Substitutions in a minibinder against a putative sterol carrier protein

Target, a putative sterol carrier protein or one domain of it: MYEPFSEAWAKAYCEALNANEAYRQAAATWEGAIVLAVEADPALGLEEKRGIYLDLHHGQCRGARQASPEDFEQAPYVITADARTWKELTEGVMDPVSALMRGKLKLEKGDMAALAGYMMAALELTNTARQVPTLYPEGL

Starting minibinder, 63 residues: SNHGYTDEMVFKAAKRIVELALDGGDEEDAKELIEEYSEMAGYDLEALYKVMDEAIKEYYARR

The site was a largely hydrophobic, helical patch including the target's Val97, Met101, Met119 and Met120, with Asp95 in an adjoining loop. The binder covered it with two helices and its N-terminal loop. All structures and changes in binding here were computed, not measured. Each trial was compared with the parent sequence, meaning the best design up to that point.

Trial 1 was A13S/Y37L. Both original residues touched the target's Met119, and Tyr37 also contacted Met101 and Ala116, hydrogen bonding to the latter's backbone. Predicted affinity decreased sharply. The variant could not be placed reliably. Leucine cannot make that hydrogen bond and serine adds polarity beside a methionine, so either might have been responsible.

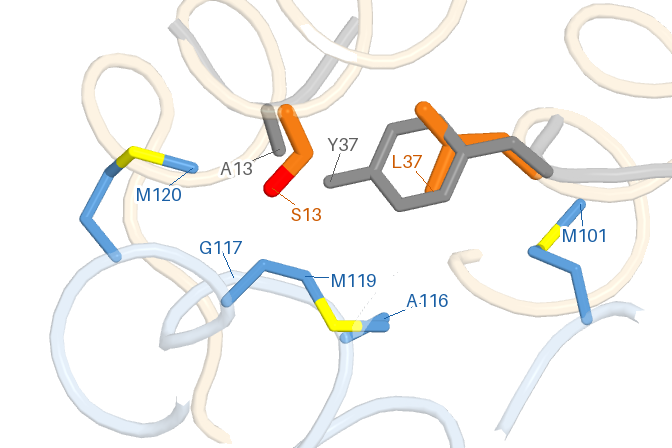
A13S/Y37L overlaid on the parent pose near target Met101, Ala116 and Met119, with old side chains gray, new ones orange and target residues blue. Only one of the repeated predictions is pictured each time, with dashes for its possible hydrogen bonds; a bond that most other predictions lack is treated as absent in the text.

Trial 2 tested R16M/E36Q. Arg16 formed a salt bridge with target Asp95 and lay against Met120 and Leu123, while Glu36 only grazed Met101. The variant ranked far worse, with no dependable binding geometry. Methionine offers a carboxylate no polar partner, which may have mattered.

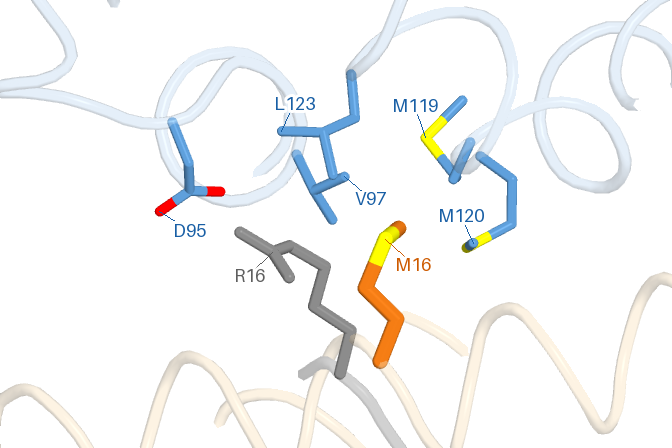
R16M beside target Asp95, Met120 and Leu123.

In trial 3, L33F/M40I replaced two second-helix residues touching target Met101, with Met40 also reaching Leu100 and Met112. This was predicted to destabilize the complex greatly. Phe33 kept Met101 and added Arg102, but Ile40 retained only Met112. The shorter, branched isoleucine probably lacked methionine's reach.

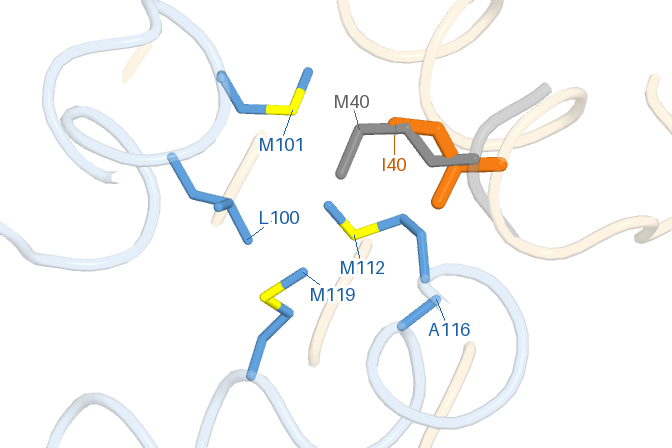
M40I with target Leu100, Met101 and Met112.

Trial 4, L33T/M40Y, altered the same two residues around target Met101. A much weaker binder was expected, and its position on the target was uncertain. Threonine offers less nonpolar surface than leucine, and a rigid ring may not fit where methionine could bend.

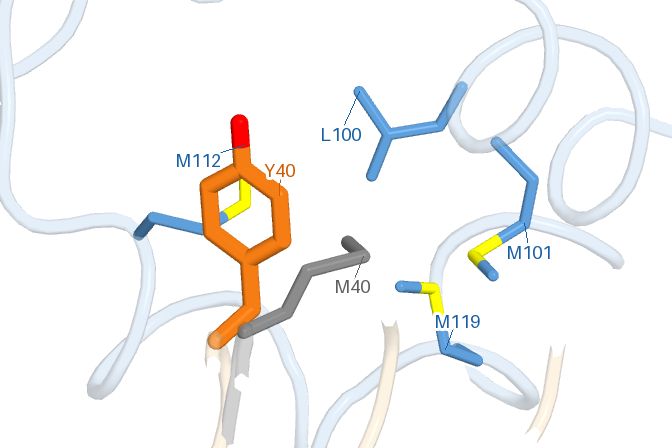
M40Y overlaid on the parent pose near target Leu100, Met101 and Met112.

Trial 5 combined G4Y/A13V. Gly4 made backbone hydrogen bonds to the target's Thr29 and Tyr118, and Ala13 rested against Met119. The pair ranked far below the parent sequence and yielded no trustworthy complex. Losing glycine's flexibility could have distorted the loop, or valine could have crowded the interface.

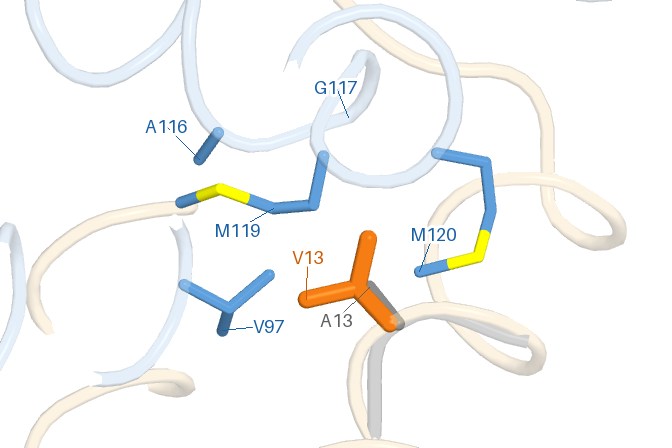
A13V overlaid on the parent pose near target Met119 and Met120.

Trial 6 was Y5W/M9V. Tyr5 hydrogen bonded to the backbone of target Ala113 and touched Ala114, Gly117 and Tyr118, the last of which Met9 also contacted. Predicted affinity fell steeply, and the placement was unreliable. Tryptophan may have been too bulky, or valine too short to reach Tyr118.

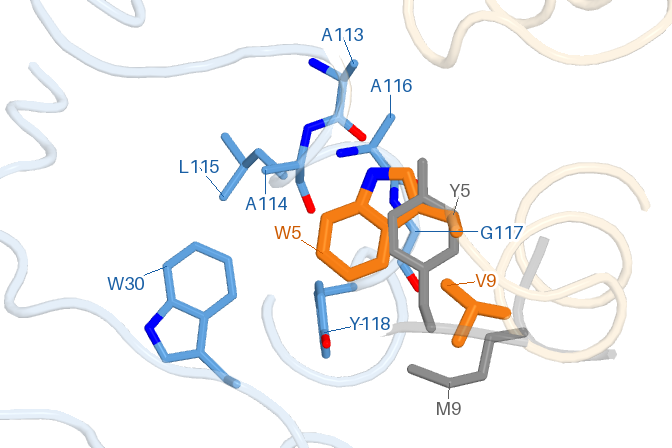
Y5W/M9V overlaid on the parent pose near target Ala113, Gly117 and Tyr118.

Trial 7, Y5Q/L33I, changed that same tyrosine and the leucine against target Met101. The complex was predicted to be much less stable. Gln5 kept the Ala113 bond and Gly117 contact but lost Ala114 and Tyr118, and Ile33 still met Met101. The binder's His3 and Gly4 also lost interactions, suggesting a loosened loop.

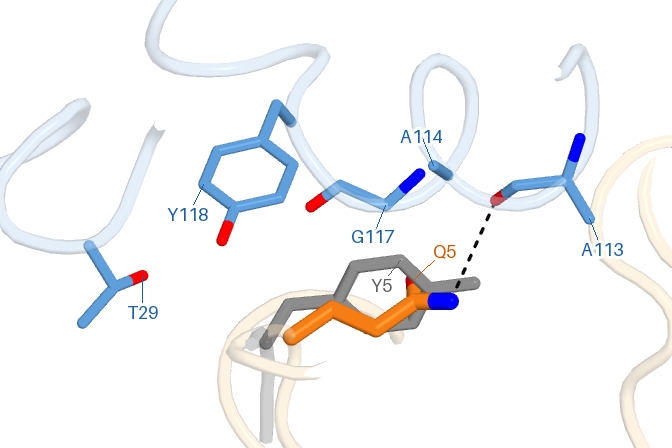
Y5Q in trial 7, with target Ala113, Gly117 and Tyr118.

Trial 8 used Y5Q/L20N, pairing the same tyrosine substitution with one at Leu20, which lay against target Asp95. It ranked about level with the parent sequence, which was kept. Asn20 hydrogen bonded to Asp95, Gln5 touched Gly117 and Tyr118, and the binder's Asn2 picked up the target's Trp30 and Glu31. Glutamine was therefore tolerable here, perhaps through compensation, so it could not simply be blamed for trial 7.

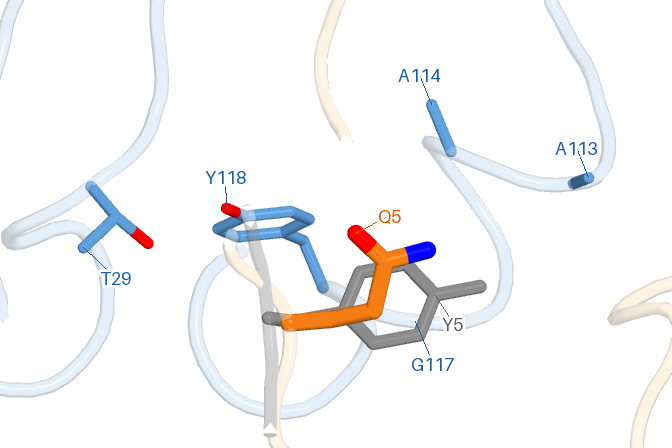
Y5Q in trial 8, with target Ala113, Gly117 and Tyr118.

Trial 9 was E36L/A47V. Glu36 brushed target Met101, and Ala47, in the third helix, had no lasting contact. Predicted affinity was essentially unchanged, and neither substitution was retained. Leu36 settled against Met101 and the binder's Glu32 paired with target Arg102, but the salt bridge from Arg16 to Asp95 disappeared. Gains and losses may have cancelled.

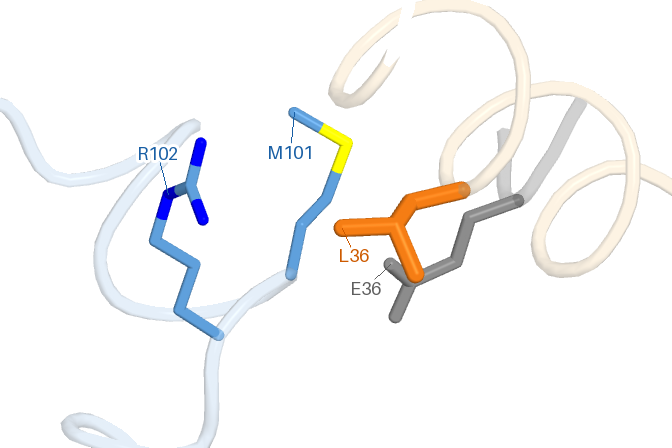
E36L beside target Met101 and Arg102.

Trial 10, A13I/I17V, changed first-helix residues touching target Met119 and Val97, respectively. The variant was expected to bind far more weakly and had no well-defined pose. Every replacement of Ala13 had now fared badly, suggesting little room there, although each came with a second substitution.

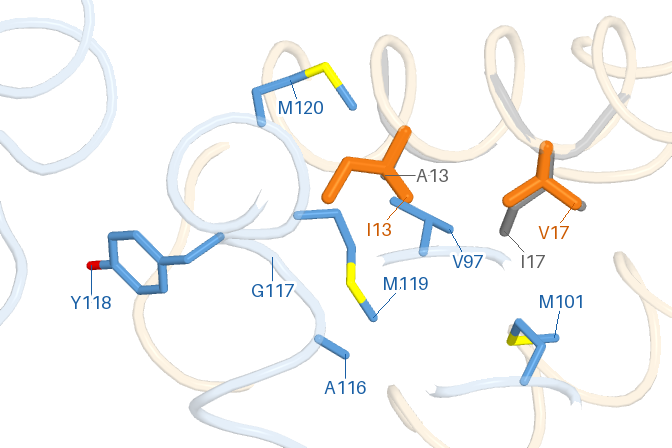
A13I/I17V overlaid on the parent pose near target Val97 and Met119.

In trial 11, H3Y/L20D replaced His3, which contacted target Ala113, Ala114 and Tyr118, and Leu20, next to Asp95. It ranked far worse, with no credible docked arrangement. Since neutral asparagine had been tolerated at position 20, repulsion between Asp20 and Asp95 was plausible, though Tyr3 may have contributed.

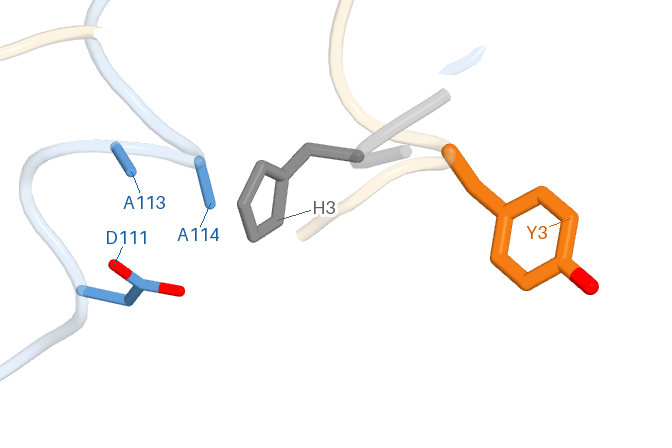
H3Y overlaid on the parent pose near target Asp111, Ala113 and Ala114.

Trial 12 was G24E/A41S. Gly24 had no persistent contact, and Ala41 only skimmed target Ala113 and Ala116. The pair was predicted to stabilize the complex and became the new parent sequence. Glu24 formed a salt bridge with target Arg102, while Ser41 stayed marginal. The binder's Ala13 gained Met120, and Arg16 and Leu20 gained Val97, though Tyr5 lost its Ala113 bond. The first helix may have seated more closely.

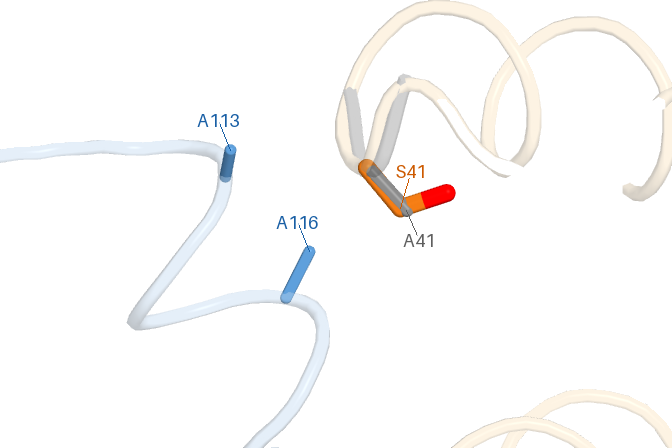
A41S beside target Ala113 and Ala116.

Trial 13, Y5F/S41A, removed hydroxyls from Tyr5, then against target Ala114, Gly117 and Tyr118, and from the marginal Ser41. The ranking hardly moved, so the parent sequence stood. Phe5 kept those contacts and added a backbone hydrogen bond to Tyr118, and the binder's Met40 made one to Ala113. Neither hydroxyl appeared essential.

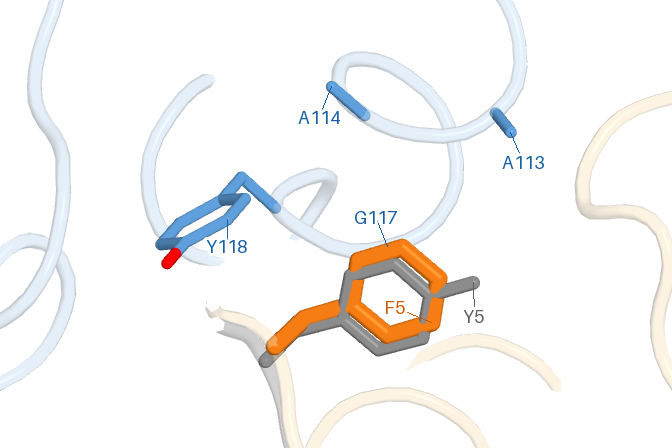
Y5F with target Ala114, Gly117 and Tyr118.

Trial 14 tested S1N/S41A. Ser1 had no regular partner, and Ser41 lightly touched target Ala113 and Ala116. Predicted affinity decreased. Neither position changed its contacts, although the binder's Arg16 lost Val97. The contacts did not clearly explain this result.

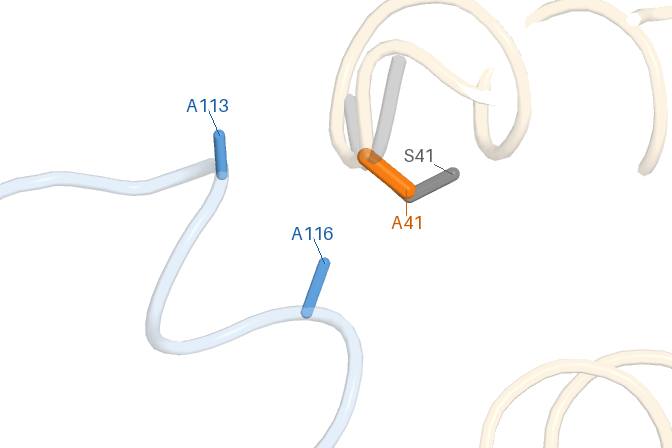
S41A beside target Ala113 and Ala116.

Trial 15 was R16H/I17M. Arg16 paired with target Asp95 and touched Val97, Met120 and Leu123, while Ile17 met Val97, Met101 and Met119. A binder of similar strength was expected, and the variant was not adopted. His16 hydrogen bonded to Asp95 but lost Leu123, Met17 kept all of isoleucine's partners, and the binder's Glu24 lost its salt bridge. A hydrogen bond could apparently stand in for the charge pair at position 16.

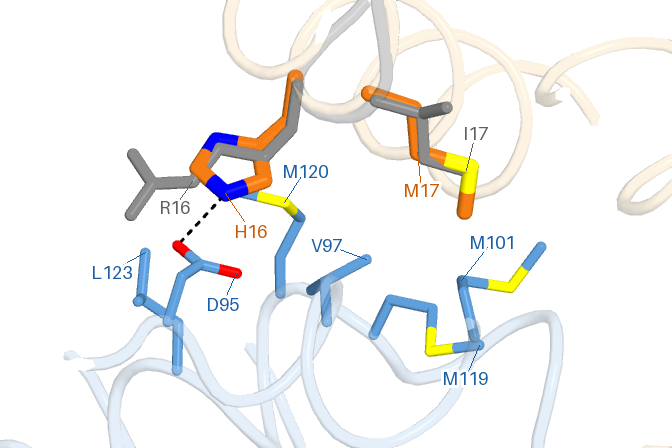
R16H/I17M with target Asp95, Val97, Met101 and Met120.

Trial 16, R16Y/E19R, replaced that same arginine at target Asp95 along with Glu19, which had no stable contact. Predicted affinity increased, making this the parent sequence. Tyr16 hydrogen bonded to Asp95 and lay against it, Val97, Met120 and Leu123. A ring with a polar tip likely suited this mixed surface. Arg19 made no steady contact, but an indirect contribution could not be excluded.

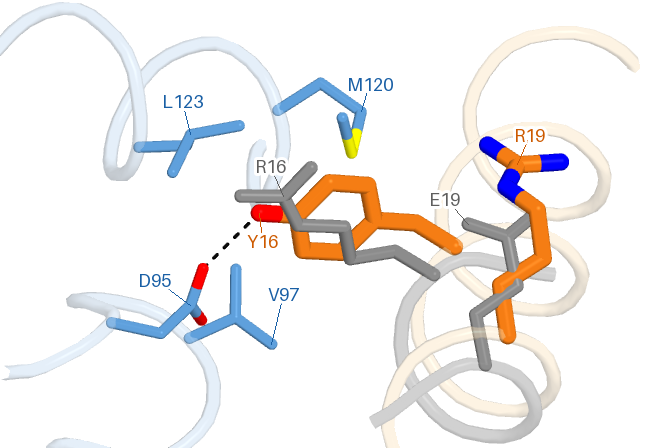
R16Y/E19R with target Asp95, Val97, Met120 and Leu123.

Trial 17 was Y16F/I17T, changing the tyrosine bonded to target Asp95 and the isoleucine against Val97 and Met101. The variant ranked far worse and could not be positioned with confidence. Phenylalanine, like methionine earlier, could not hydrogen bond to Asp95, while threonine put a hydroxyl against nonpolar residues. Either could account for the drop.

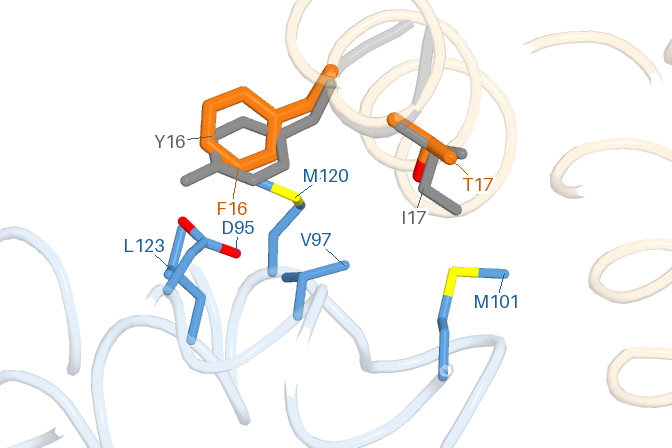
Y16F/I17T overlaid on the parent pose near target Asp95, Val97 and Met101.

Trial 18 tested N2H/M40F. Asn2 by then touched the target's Trp30 and hydrogen bonded to Tyr77, and Met40 still met Leu100, Met101 and Met112. A large destabilization of the complex was predicted. His2 held neither partner, and Phe40 lost Leu100. Methionine's flexibility again seemed useful, though the loop's losses may have mattered too.

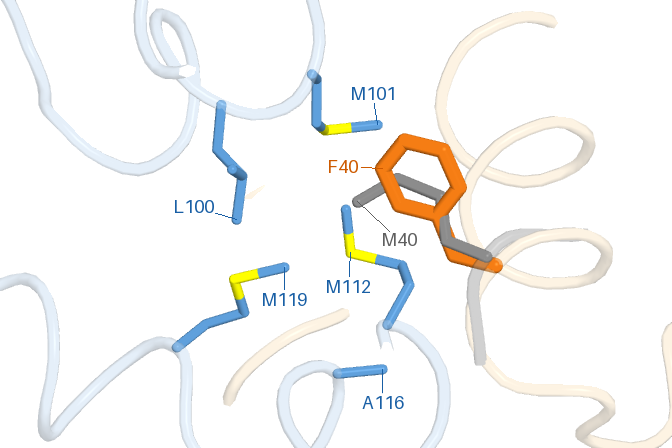
M40F with target Leu100, Met101 and Met112.

Trial 19, N2A/Y5S, shortened that asparagine and Tyr5, which lay against target Gly117 and Tyr118 with a backbone hydrogen bond to the latter. The expected binding was weaker. Neither Ala2 nor Ser5 kept a steady contact, probably because both were too short to anchor the loop.

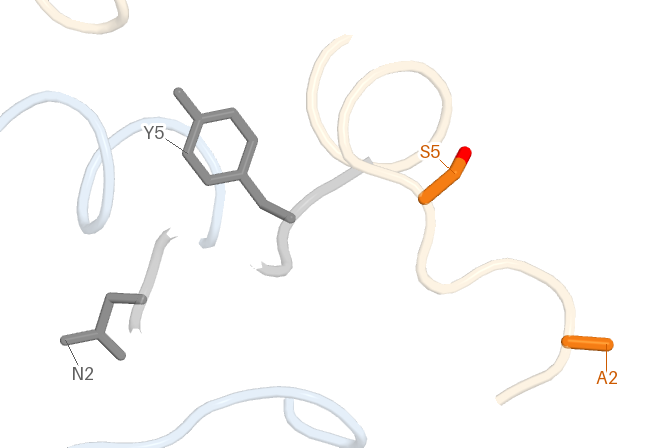
N2A/Y5S with the parent binder overlaid on the new pose, where no target residue is close enough to draw.

The best design overall came from trial 16 and carried R16Y/E19R/G24E/A41S. It ranked far better than the start, and its interface was predicted with confidence.

Final sequence: SNHGYTDEMVFKAAKYIVRLALDEGDEEDAKELIEEYSEMSGYDLEALYKVMDEAIKEYYARR

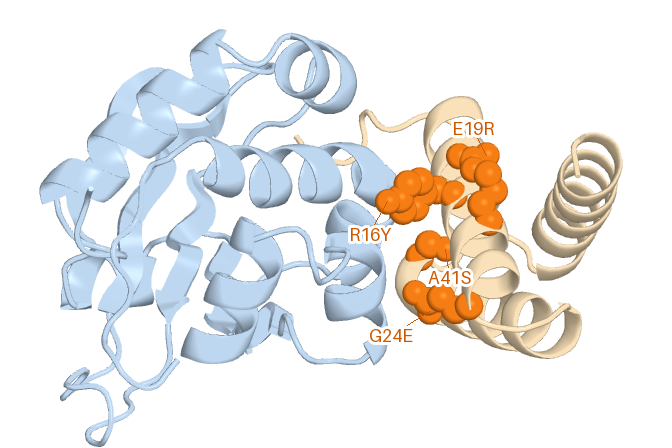
The final complex, with the target pale blue, the binder pale orange and side chains that differ from the start as orange spheres.

Substitutions always came in pairs, so preferences at single positions remained inferences. The predictions favored a hydrophobic center, with a small residue at binder position 13 against target Met119 and Met120, a long nonpolar one at 17 against Val97 and Met101, and leucine at 33. They also favored Tyr37, bonded to the target's Ala116 backbone, and a flexible Met40 spanning Leu100, Met101 and Met112.

At the edge, they favored a binder side chain at 16 that could both cover nonpolar surface and hydrogen bond to target Asp95, with tyrosine in the best design and an uncharged neighbor at 20. Glu24 was retained, but its salt bridge was not a steady feature of the final interface. Near the N-terminus, Asn2 served the target's Trp30 and Tyr77, while Met9 and a tyrosine or phenylalanine at 5 covered Tyr118. The predictions argued against enlarging position 13, shortening 17, putting branched or aromatic residues at 40, stripping the loop's side chains, and facing Asp95 with an acid at 20 or a purely nonpolar residue at 16.